# Reshaping a helical minibinder against a bacterial secreted protein

The starting design is a 66-residue minibinder with three helices. Its target is a secreted protein from Gammaproteobacteria, possibly a single domain of it.

Target sequence: MISFATRCVALACLAAPALAAAPPTADQARTQLADAVTCKRHLTPKQFDAMARLLAPAPARAQNGESSGEFRLTTPLMVLGQPVNRLQSYDGDSGEDGIDSFTAYFSSASVEQIAALAKMSDPVAGTYTKEVGRHNLDVQQFDGQTTIACSYNLR

Starting binder: GEEEELLEAIEEILEEQAQGKIPLSQAMMLIMRRMLSASSRGRRPLSKRVRRRVRRELRRAARRAA

Here is the predicted structure of the unmutated complex.
Amino acid sequence: MISFATRCVALACLAAPALAAAPPTADQARTQLADAVTCKRHLTPKQFDAMARLLAPAPARAQNGESSGEFRLTTPLMVLGQPVNRLQSYDGDSGEDGIDSFTAYFSSASVEQIAALAKMSDPVAGTYTKEVGRHNLDVQQFDGQTTIACSYNLR
Amino acid sequence: GEEEELLEAIEEILEEQAQGKIPLSQAMMLIMRRMLSASSRGRRPLSKRVRRRVRRELRRAARRAA
């Protein structure tokens, strides 16, 4: 019994020289972006945009509106099992509202289909909404497409 | 136009909030999302008239909830 003595776990905390962190892979970006637009993960707008660029290497021209990032996907992103062809970000750039928002546009799913998958009911002015922790999840139609979005009040 | 449709949606959201169907915090988030989407679709910032109208309505809603 005593002869089974564990020799040692010498976890030498070698401060290995920090190699420059590899950028996220496209698969990691898909997972984190899908989580962000469904309020399963908190990202900053900078983090969101960096990952979205991996999926849309030739980004759409920035719109003249108030959105901070627009991304047309060449390969669909799956969100709630449904294909998404466009992502949009809003950095609370005014600072006055302090709200970040991340939106996914579904290529074909209806508002009712996505709301059911997101377990939402009783829409308000055509918009399904629910609180998810400190985030707000909404499902609604914009420009003839169904959207899901996650918003976060920084204040 | 698009700004008139936005104001109609905002009025509906605030009416639902006043009826107690959603809390003020959710109504404010929905309104902000509608404003962002309208300006993105129109490819320009919303007019000062619309922004003042929305600010006024939000102040009224906040006073009622206080």

The binder's second helix lies across the target's strands. From it, Met29 rests on target Asn136 and Asn153, Arg33 forms a salt bridge with target Asp138, and Leu36 meets target Tyr90. The first helix leans on a target loop at Val124 and Ala125.

All structures and effects on binding here are a model's predictions, not measurements. Each trial makes replacements in the best design so far, called the parent.

## 1. p.Arg34Lys/p.Ser37Gln

Binder Arg34 hydrogen-bonds to target Thr127, Gln140 and the Ala125 backbone. Both it and Ser37 touch target Phe142.

The double mutant looks like an improvement in predicted binding and becomes the parent. Lys34 keeps the Thr127 and Gln140 bonds, while Gln37 adds its own to Gln140. Glutamine's longer reach may help, though the replacements are not tested separately. Binder Arg41 gives up its salt bridge to target Asp143.

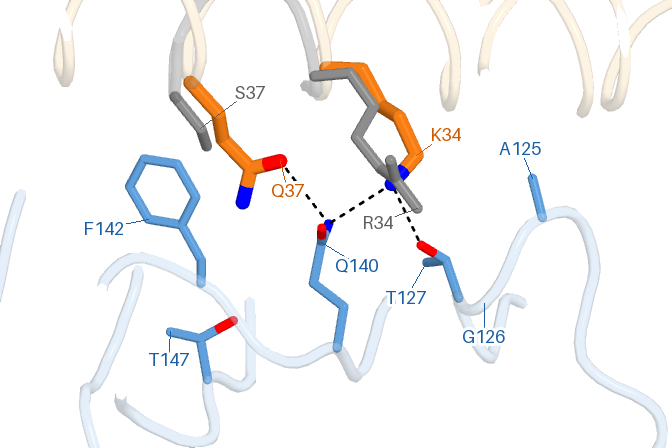
p.Arg34Lys/p.Ser37Gln near Thr127, Gln140 and Phe142, with old side chains gray, new ones orange and target residues blue. Each close-up shows one of several predicted models, with close polar atoms joined by dashes; the text goes by what most predictions agree on, which may be fewer bonds.

## 2. p.Ala9Tyr/p.Gln37Asn

Binder Ala9 grazes target Ala125, while Gln37 bonds to target Gln140 and lies against Phe142.

The predicted effect is an impairment, so the parent stays. Tyr9 gains a hydrogen bond to target Thr127, but Lys34 loses its own. Asn37, one carbon shorter than glutamine, no longer bonds to Gln140, which may also contribute.

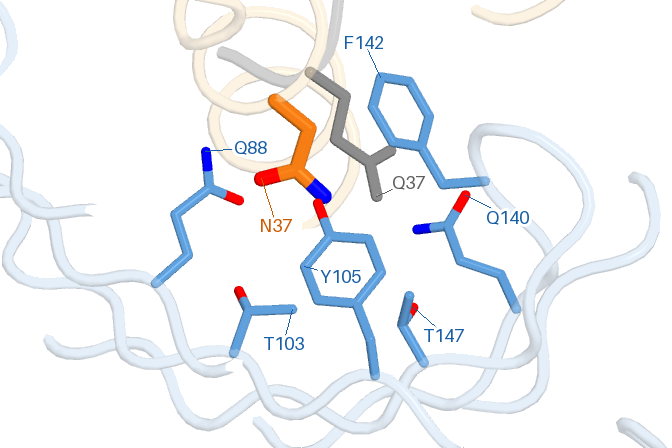
p.Gln37Asn beside target Gln140 and Phe142.

## 3. p.Lys34Arg/p.Gln37Arg

Binder Lys34 and Gln37 both hydrogen-bond to target Gln140, and Lys34 also to Thr127.

Predicted binding goes down sharply, and the pair is dropped. The model cannot place the binder reliably. Since the starting design accommodates Arg34, suspicion falls on Arg37, or on crowding two large positive side chains together.

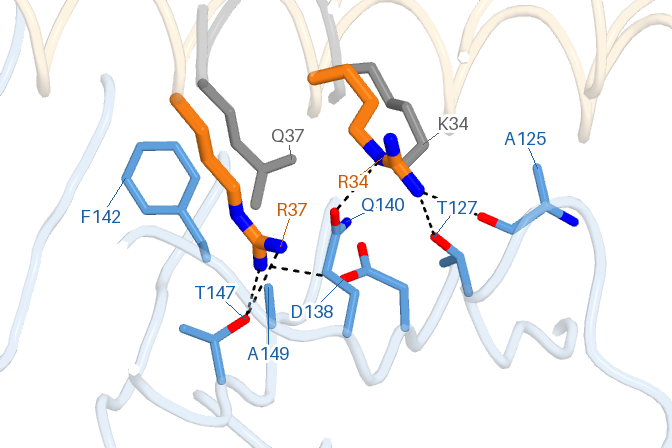
p.Lys34Arg/p.Gln37Arg near target Thr127, Gln140 and Phe142.

## 4. p.Ile13Val/p.Met29Leu

Binder Ile13 brushes target Val124 and Ala125. Met29 lies against target Ile99, Asn136, Ser151 and Asn153.

The computed verdict is a loss, and the parent stands. Val13 retreats from Val124, Leu29 misses Ser151, and Lys34 loses its bond to target Gln140. Both new side chains are shorter, so either may leave the interface less well filled.

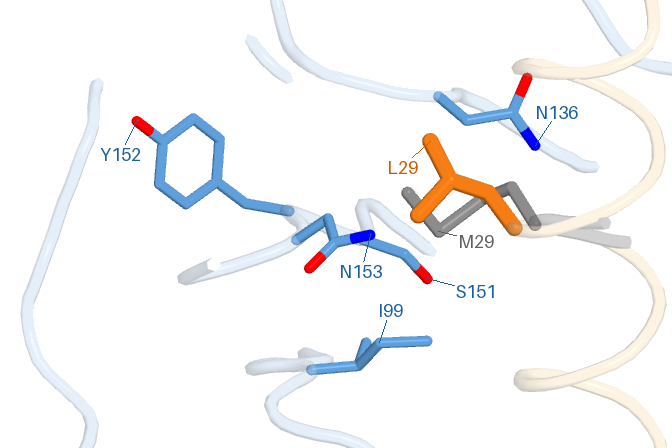
p.Met29Leu among target Ile99, Asn136, Ser151 and Asn153.

## 5. p.Ser40Gln

Binder Ser40 hydrogen-bonds to target Gln88.

This mutant looks like a step forward in the model and becomes the parent. Gln40 loses that bond and only skims target Gln88 and Phe142, so its own contacts do not explain the gain. The benefit may be indirect, as binder Arg33 acquires a hydrogen bond to target Ser101.

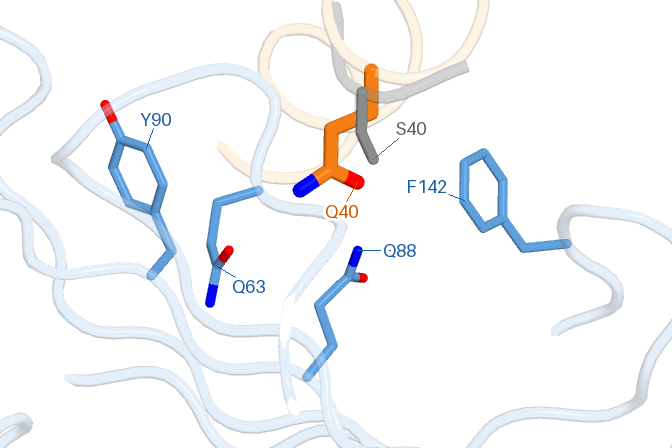
p.Ser40Gln near target Gln88, Tyr90 and Phe142.

## 6. p.Arg33Phe

Binder Arg33 bonds to target Ser101 and pairs its charge with Asp138.

The expected effect is a severe impairment, so Arg33 stays. Phe33 sits against target Ser101, Asp138 and Ala149 but can replace neither polar interaction. In this parent, the ring probably covers polar groups that are left without partners.

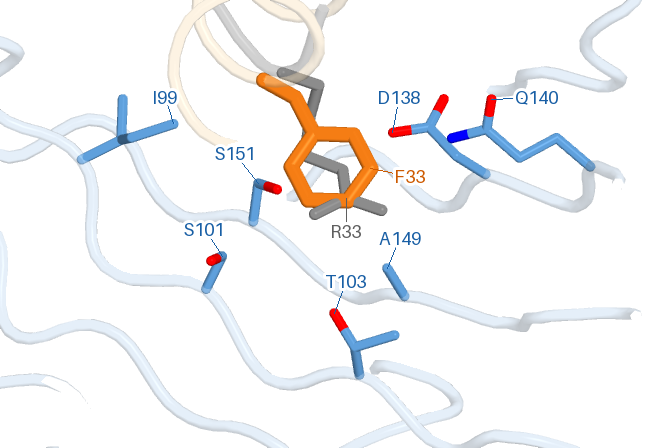
p.Arg33Phe among target Ser101, Asp138 and Ala149.

## 7. p.Leu30Met

Binder Leu30 rests on target Val124 and Thr127.

Modelled binding goes down, and Leu30 is retained. Met30 keeps both contacts and reaches target Thr129, but binder Ile13 comes away from Val124 and Ala125. The longer side chain may disturb the first helix's seating.

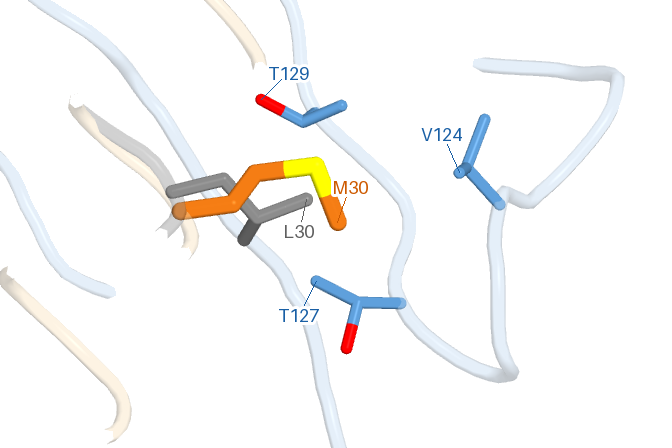
p.Leu30Met beside target Val124, Thr127 and Thr129.

## 8. p.Leu36Gln

Binder Leu36 leans on target Tyr90.

The predicted verdict is neutral, leaving the parent unchanged. Gln36 keeps Tyr90 and adds hydrogen bonds to target Ser101 and the Ile99 backbone. However, Arg33 loses its Ser101 bond and Ile13 leaves the target loop, so gains and losses may cancel.

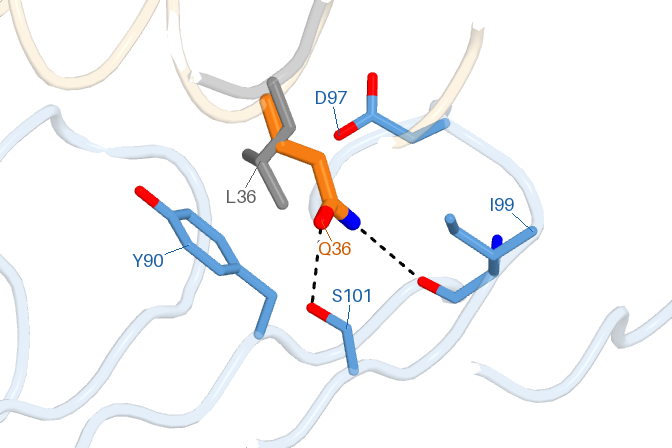
p.Leu36Gln near target Tyr90, Asp97, Ile99 and Ser101.

## 9. p.Glu12Lys/p.Leu30Tyr

Binder Glu12 touches target Ala125, and Leu30 touches target Val124 and Thr127.

The mutant looks like a long step backward in predicted binding and is discarded. No dependable arrangement of the complex emerges. Tyrosine may be too bulky beside the loop, but the charge reversal at position 12 could also be responsible.

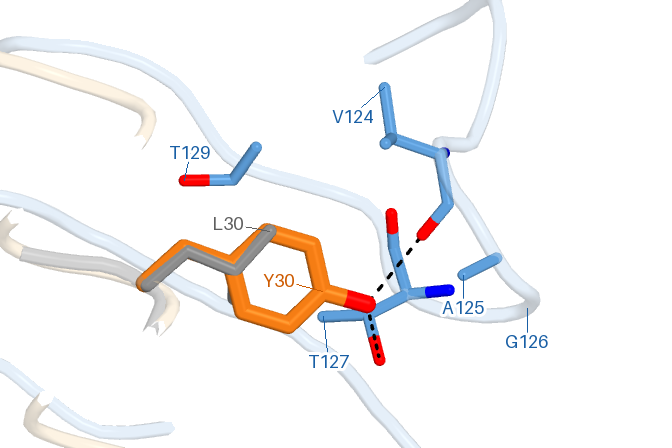
p.Leu30Tyr near target Val124, Thr127 and Thr129.

## 10. p.Leu36Val/p.Gln37Glu

Binder Leu36 contacts target Tyr90, while Gln37 engages target Gln140 and Phe142.

The model indicates a major impairment, and the parent holds. The binder settles differently, with Val36 just brushing target Ser68 and Glu37 finding no stable partner. Shortening one side chain and charging the next may remove two neighboring supports at once.

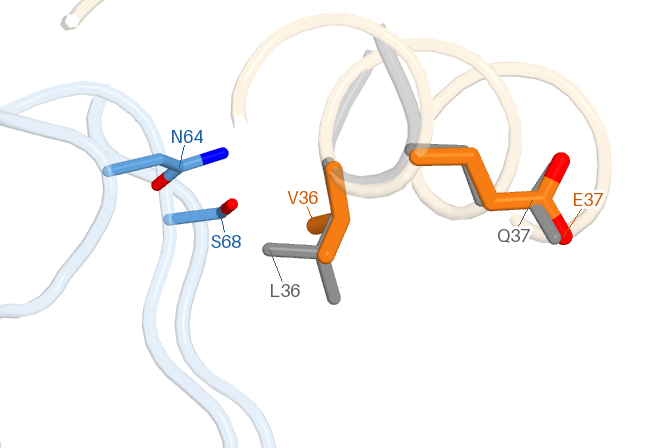
p.Leu36Val/p.Gln37Glu near target Asn64 and Ser68, with the parent overlaid on the variant's pose.

## 11. p.Glu16Ala/p.Lys21Arg/p.Arg33Phe/p.Leu36Gln

Binder Glu16 touches target Val124, and Lys21 has no lasting contact. Arg33 holds target Ser101 and Asp138, while Leu36 meets Tyr90.

Predicted binding goes up, and all four replacements enter the parent. Ala16 still touches Val124, and Arg21 bonds to the target's Pro123 backbone. Phe33 lies on target Ser101 and Ala149, while Gln36 bonds to target Asp97, Ser101 and the Ile99 backbone.

Alone, Phe33 was strongly disfavored and Gln36 neutral. Plausibly, glutamine now supplies the Ser101 bond that phenylalanine cannot, although the other two replacements may share the credit.

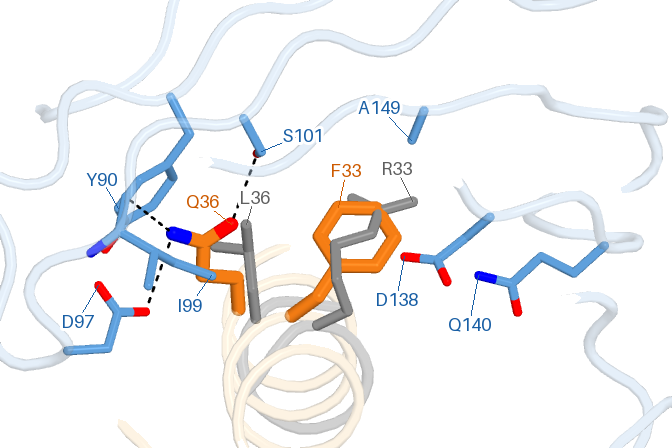
p.Arg33Phe/p.Leu36Gln among target Tyr90, Asp97, Ile99, Ser101 and Ala149.

## 12. p.Ala9Met/p.Glu12Pro/p.Gln26Glu/p.Leu30Ala

Binder Ala9 and Glu12 sit by target Ala125. Gln26 bonds to target Thr129 and touches Lys130 and Glu131, while Leu30 rests on Thr129.

The computed verdict is a heavy loss, and none is kept. Glu26 loses the Thr129 bonds and puts negative charge near Glu131. Ala30 makes only faint contact, Met9 finds no partner, and Pro12 may distort its helix. The blame cannot be apportioned.

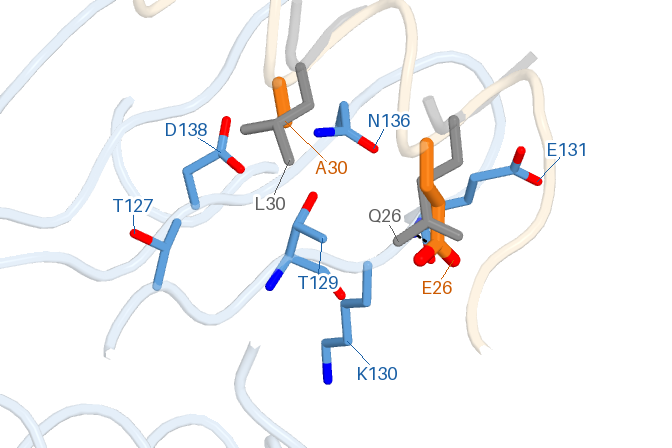
p.Gln26Glu/p.Leu30Ala near target Thr129, Lys130 and Glu131.

## 13. p.Glu12Pro/p.Met29Phe/p.Phe33Trp/p.Gln36Met

Binder Glu12 touches target Ala125, and Met29 spans target Asn136 and Ser151 to Asn153. Phe33 covers target Ser101 and Ala149, beside Gln36's bonds to Asp97, Ile99 and Ser101.

This mutant looks far weaker in the model and is set aside. Phe29 adds contact with target Ile99 and Trp33 bonds to target Asp138, but Met36 retains only Tyr90. Binder Ile13, Ala16 and Arg21 also lose contacts with the target loop, perhaps through Pro12. Either set of losses could outweigh what the larger rings add.

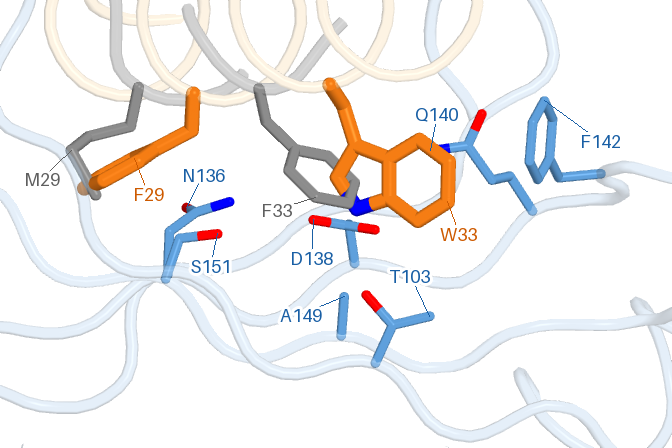
p.Met29Phe/p.Phe33Trp near target Asn136, Asp138, Ala149 and Ser151.

## 14. p.Gln26Asn/p.Arg43Gly

Binder Gln26 bonds to target Thr129 through both that residue's side chain and its backbone. Arg43, in a binder loop, has no regular partner.

The predicted effect is an improvement, making this the parent. Asn26 keeps a Thr129 bond and adds bonds to target Asn136 from its own side chain and backbone. The shorter amide may fit more closely, though Gly43, which makes no lasting contact, could help by relaxing the loop.

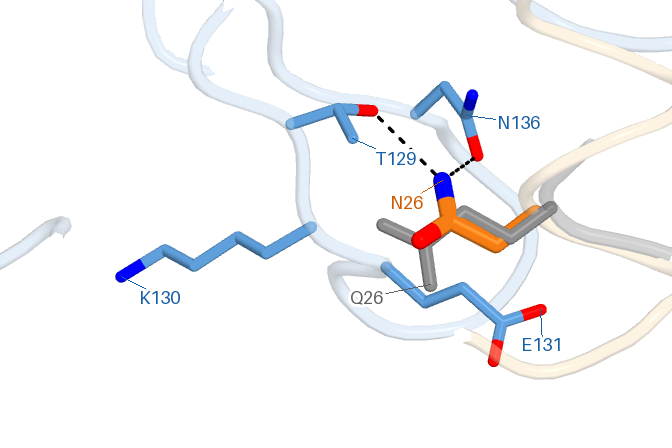
p.Gln26Asn among target Thr129, Lys130, Glu131 and Asn136.

## 15. p.Arg21Lys

Binder Arg21 hydrogen-bonds to the target's Pro123 backbone.

Expected binding stays put, and so does the parent. Lys21 makes no persistent contact, suggesting that this bond contributes little and was not the main source of the gain in trial 11.

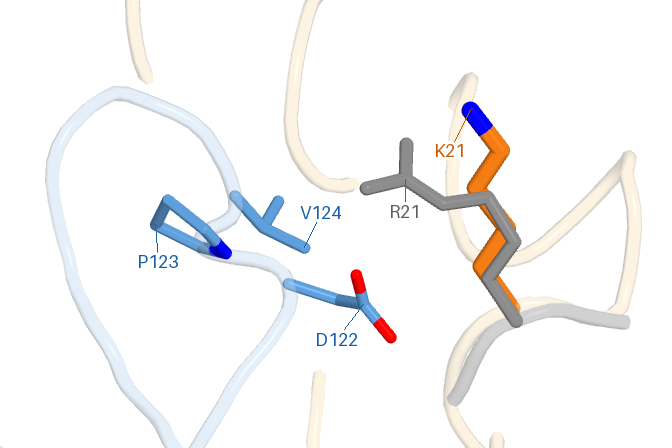
p.Arg21Lys beside target Asp122, Pro123 and Val124.

## 16. p.Ala9Trp/p.Ser25Tyr

Binder Ala9 lightly touches target Ala125, and Ser25 hydrogen-bonds to target Glu131.

The modelled verdict is a large loss, so neither is adopted. Trp9 bonds to the Ala125 backbone, but Tyr25 merely rests on Glu131. Binder Asn26 loses its bond to target Thr129 and its backbone bond to Asn136. Either bulky ring may push this polar cluster out of alignment.

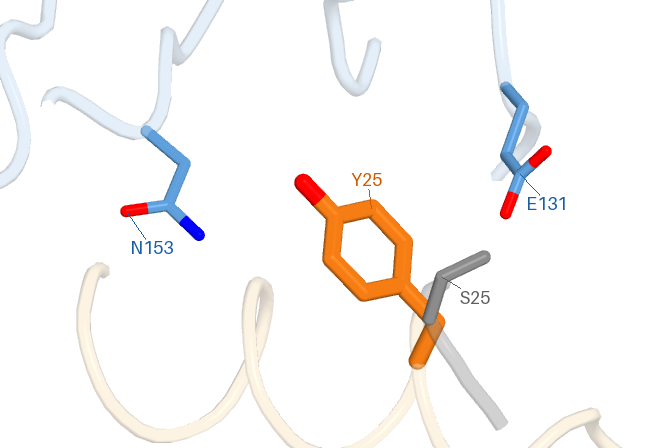
p.Ser25Tyr near target Glu131 and Asn153.

## 17. p.Gln36Met/p.Gln37Glu

Binder Gln36 bonds to target Asp97, Ser101 and the Ile99 backbone, and Gln37 to target Gln140.

The mutant looks like a steep decline in predicted binding, and both glutamines remain. The binder's placement becomes uncertain. Methionine and charged glutamate both lack glutamine's hydrogen-bond donor, a likely reason, though neither is tested alone.

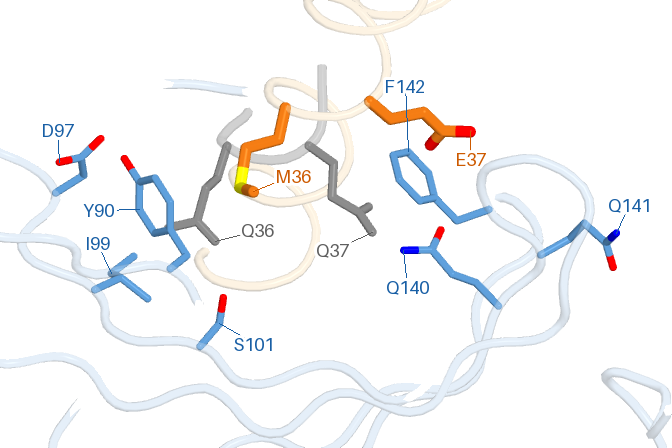
p.Gln36Met/p.Gln37Glu near target Asp97, Ile99, Ser101 and Gln140.

## 18. p.Met29Gln/p.Arg41Lys

Binder Met29 contacts target His135, Asn136, Ser151, Tyr152 and Asn153. Arg41 lies on target Phe142.

The prediction is a wash, and the parent is kept. Gln29 occupies much the same patch and hydrogen-bonds to Ser151, while Lys41 still meets Phe142. Length and flexibility may matter more at position 29 than hydrophobicity.

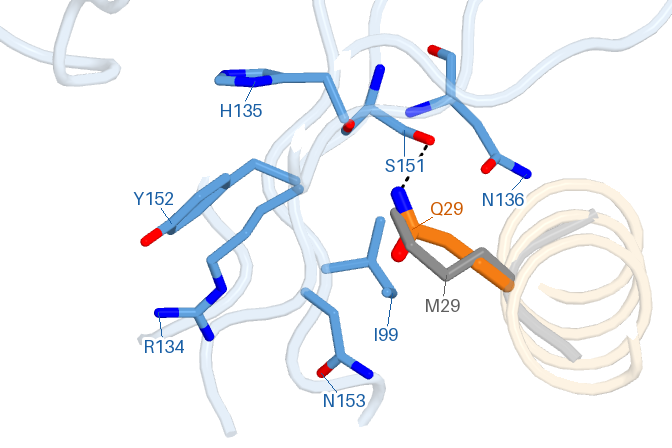
p.Met29Gln among target Ile99, Asn136, Ser151, Tyr152 and Asn153.

## What this target wants

The best design comes from trial 14 and carries p.Glu16Ala/p.Lys21Arg/p.Gln26Asn/p.Arg33Phe/p.Arg34Lys/p.Leu36Gln/p.Ser37Gln/p.Ser40Gln/p.Arg43Gly. It is predicted to bind far better than the start, with a confidently modelled interface.

Final binder: GEEEELLEAIEEILEAQAQGRIPLSNAMMLIMFKMQQASQRGGRPLSKRVRRRVRRELRRAARRAA

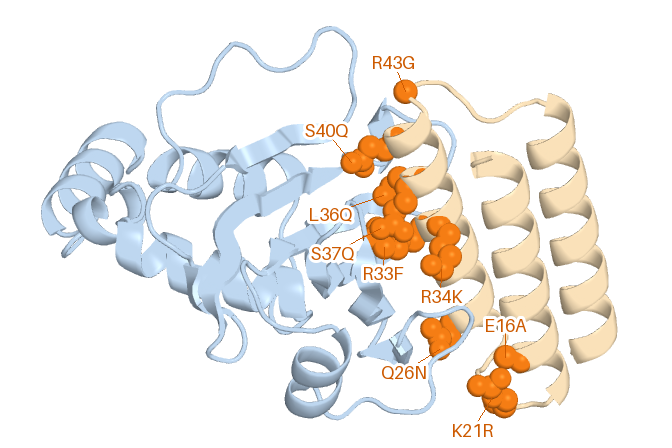
The final complex, with the target pale blue, the binder pale orange and side chains that differ from the start as orange spheres.

The predictions favor a second helix that lines the target's strands with well-placed hydrogen bonds. Small polar binder residues, Ser25 and Asn26, suit target Glu131, Thr129 and Asn136. Binder Lys34 and Gln37 serve target Thr127, Gln140 and Phe142. Binder Phe33, over target Ala149, is favored only in a combination that includes Gln36 bonding to target Asp97, Ile99 and Ser101.

Binder position 29 appears to suit a long, unbranched side chain, position 30 prefers leucine, and position 40 prefers glutamine to serine. The first helix should stay seated on target Val124 and Ala125, while position 21 accepts either arginine or lysine.

The predictions argue against Met30, and against Phe33 on its own. Other warnings come only from combined replacements: large rings at binder positions 9, 25 or 30, proline at 12, negative charge near target Glu131, valine or methionine at 36, and a charged residue at 37.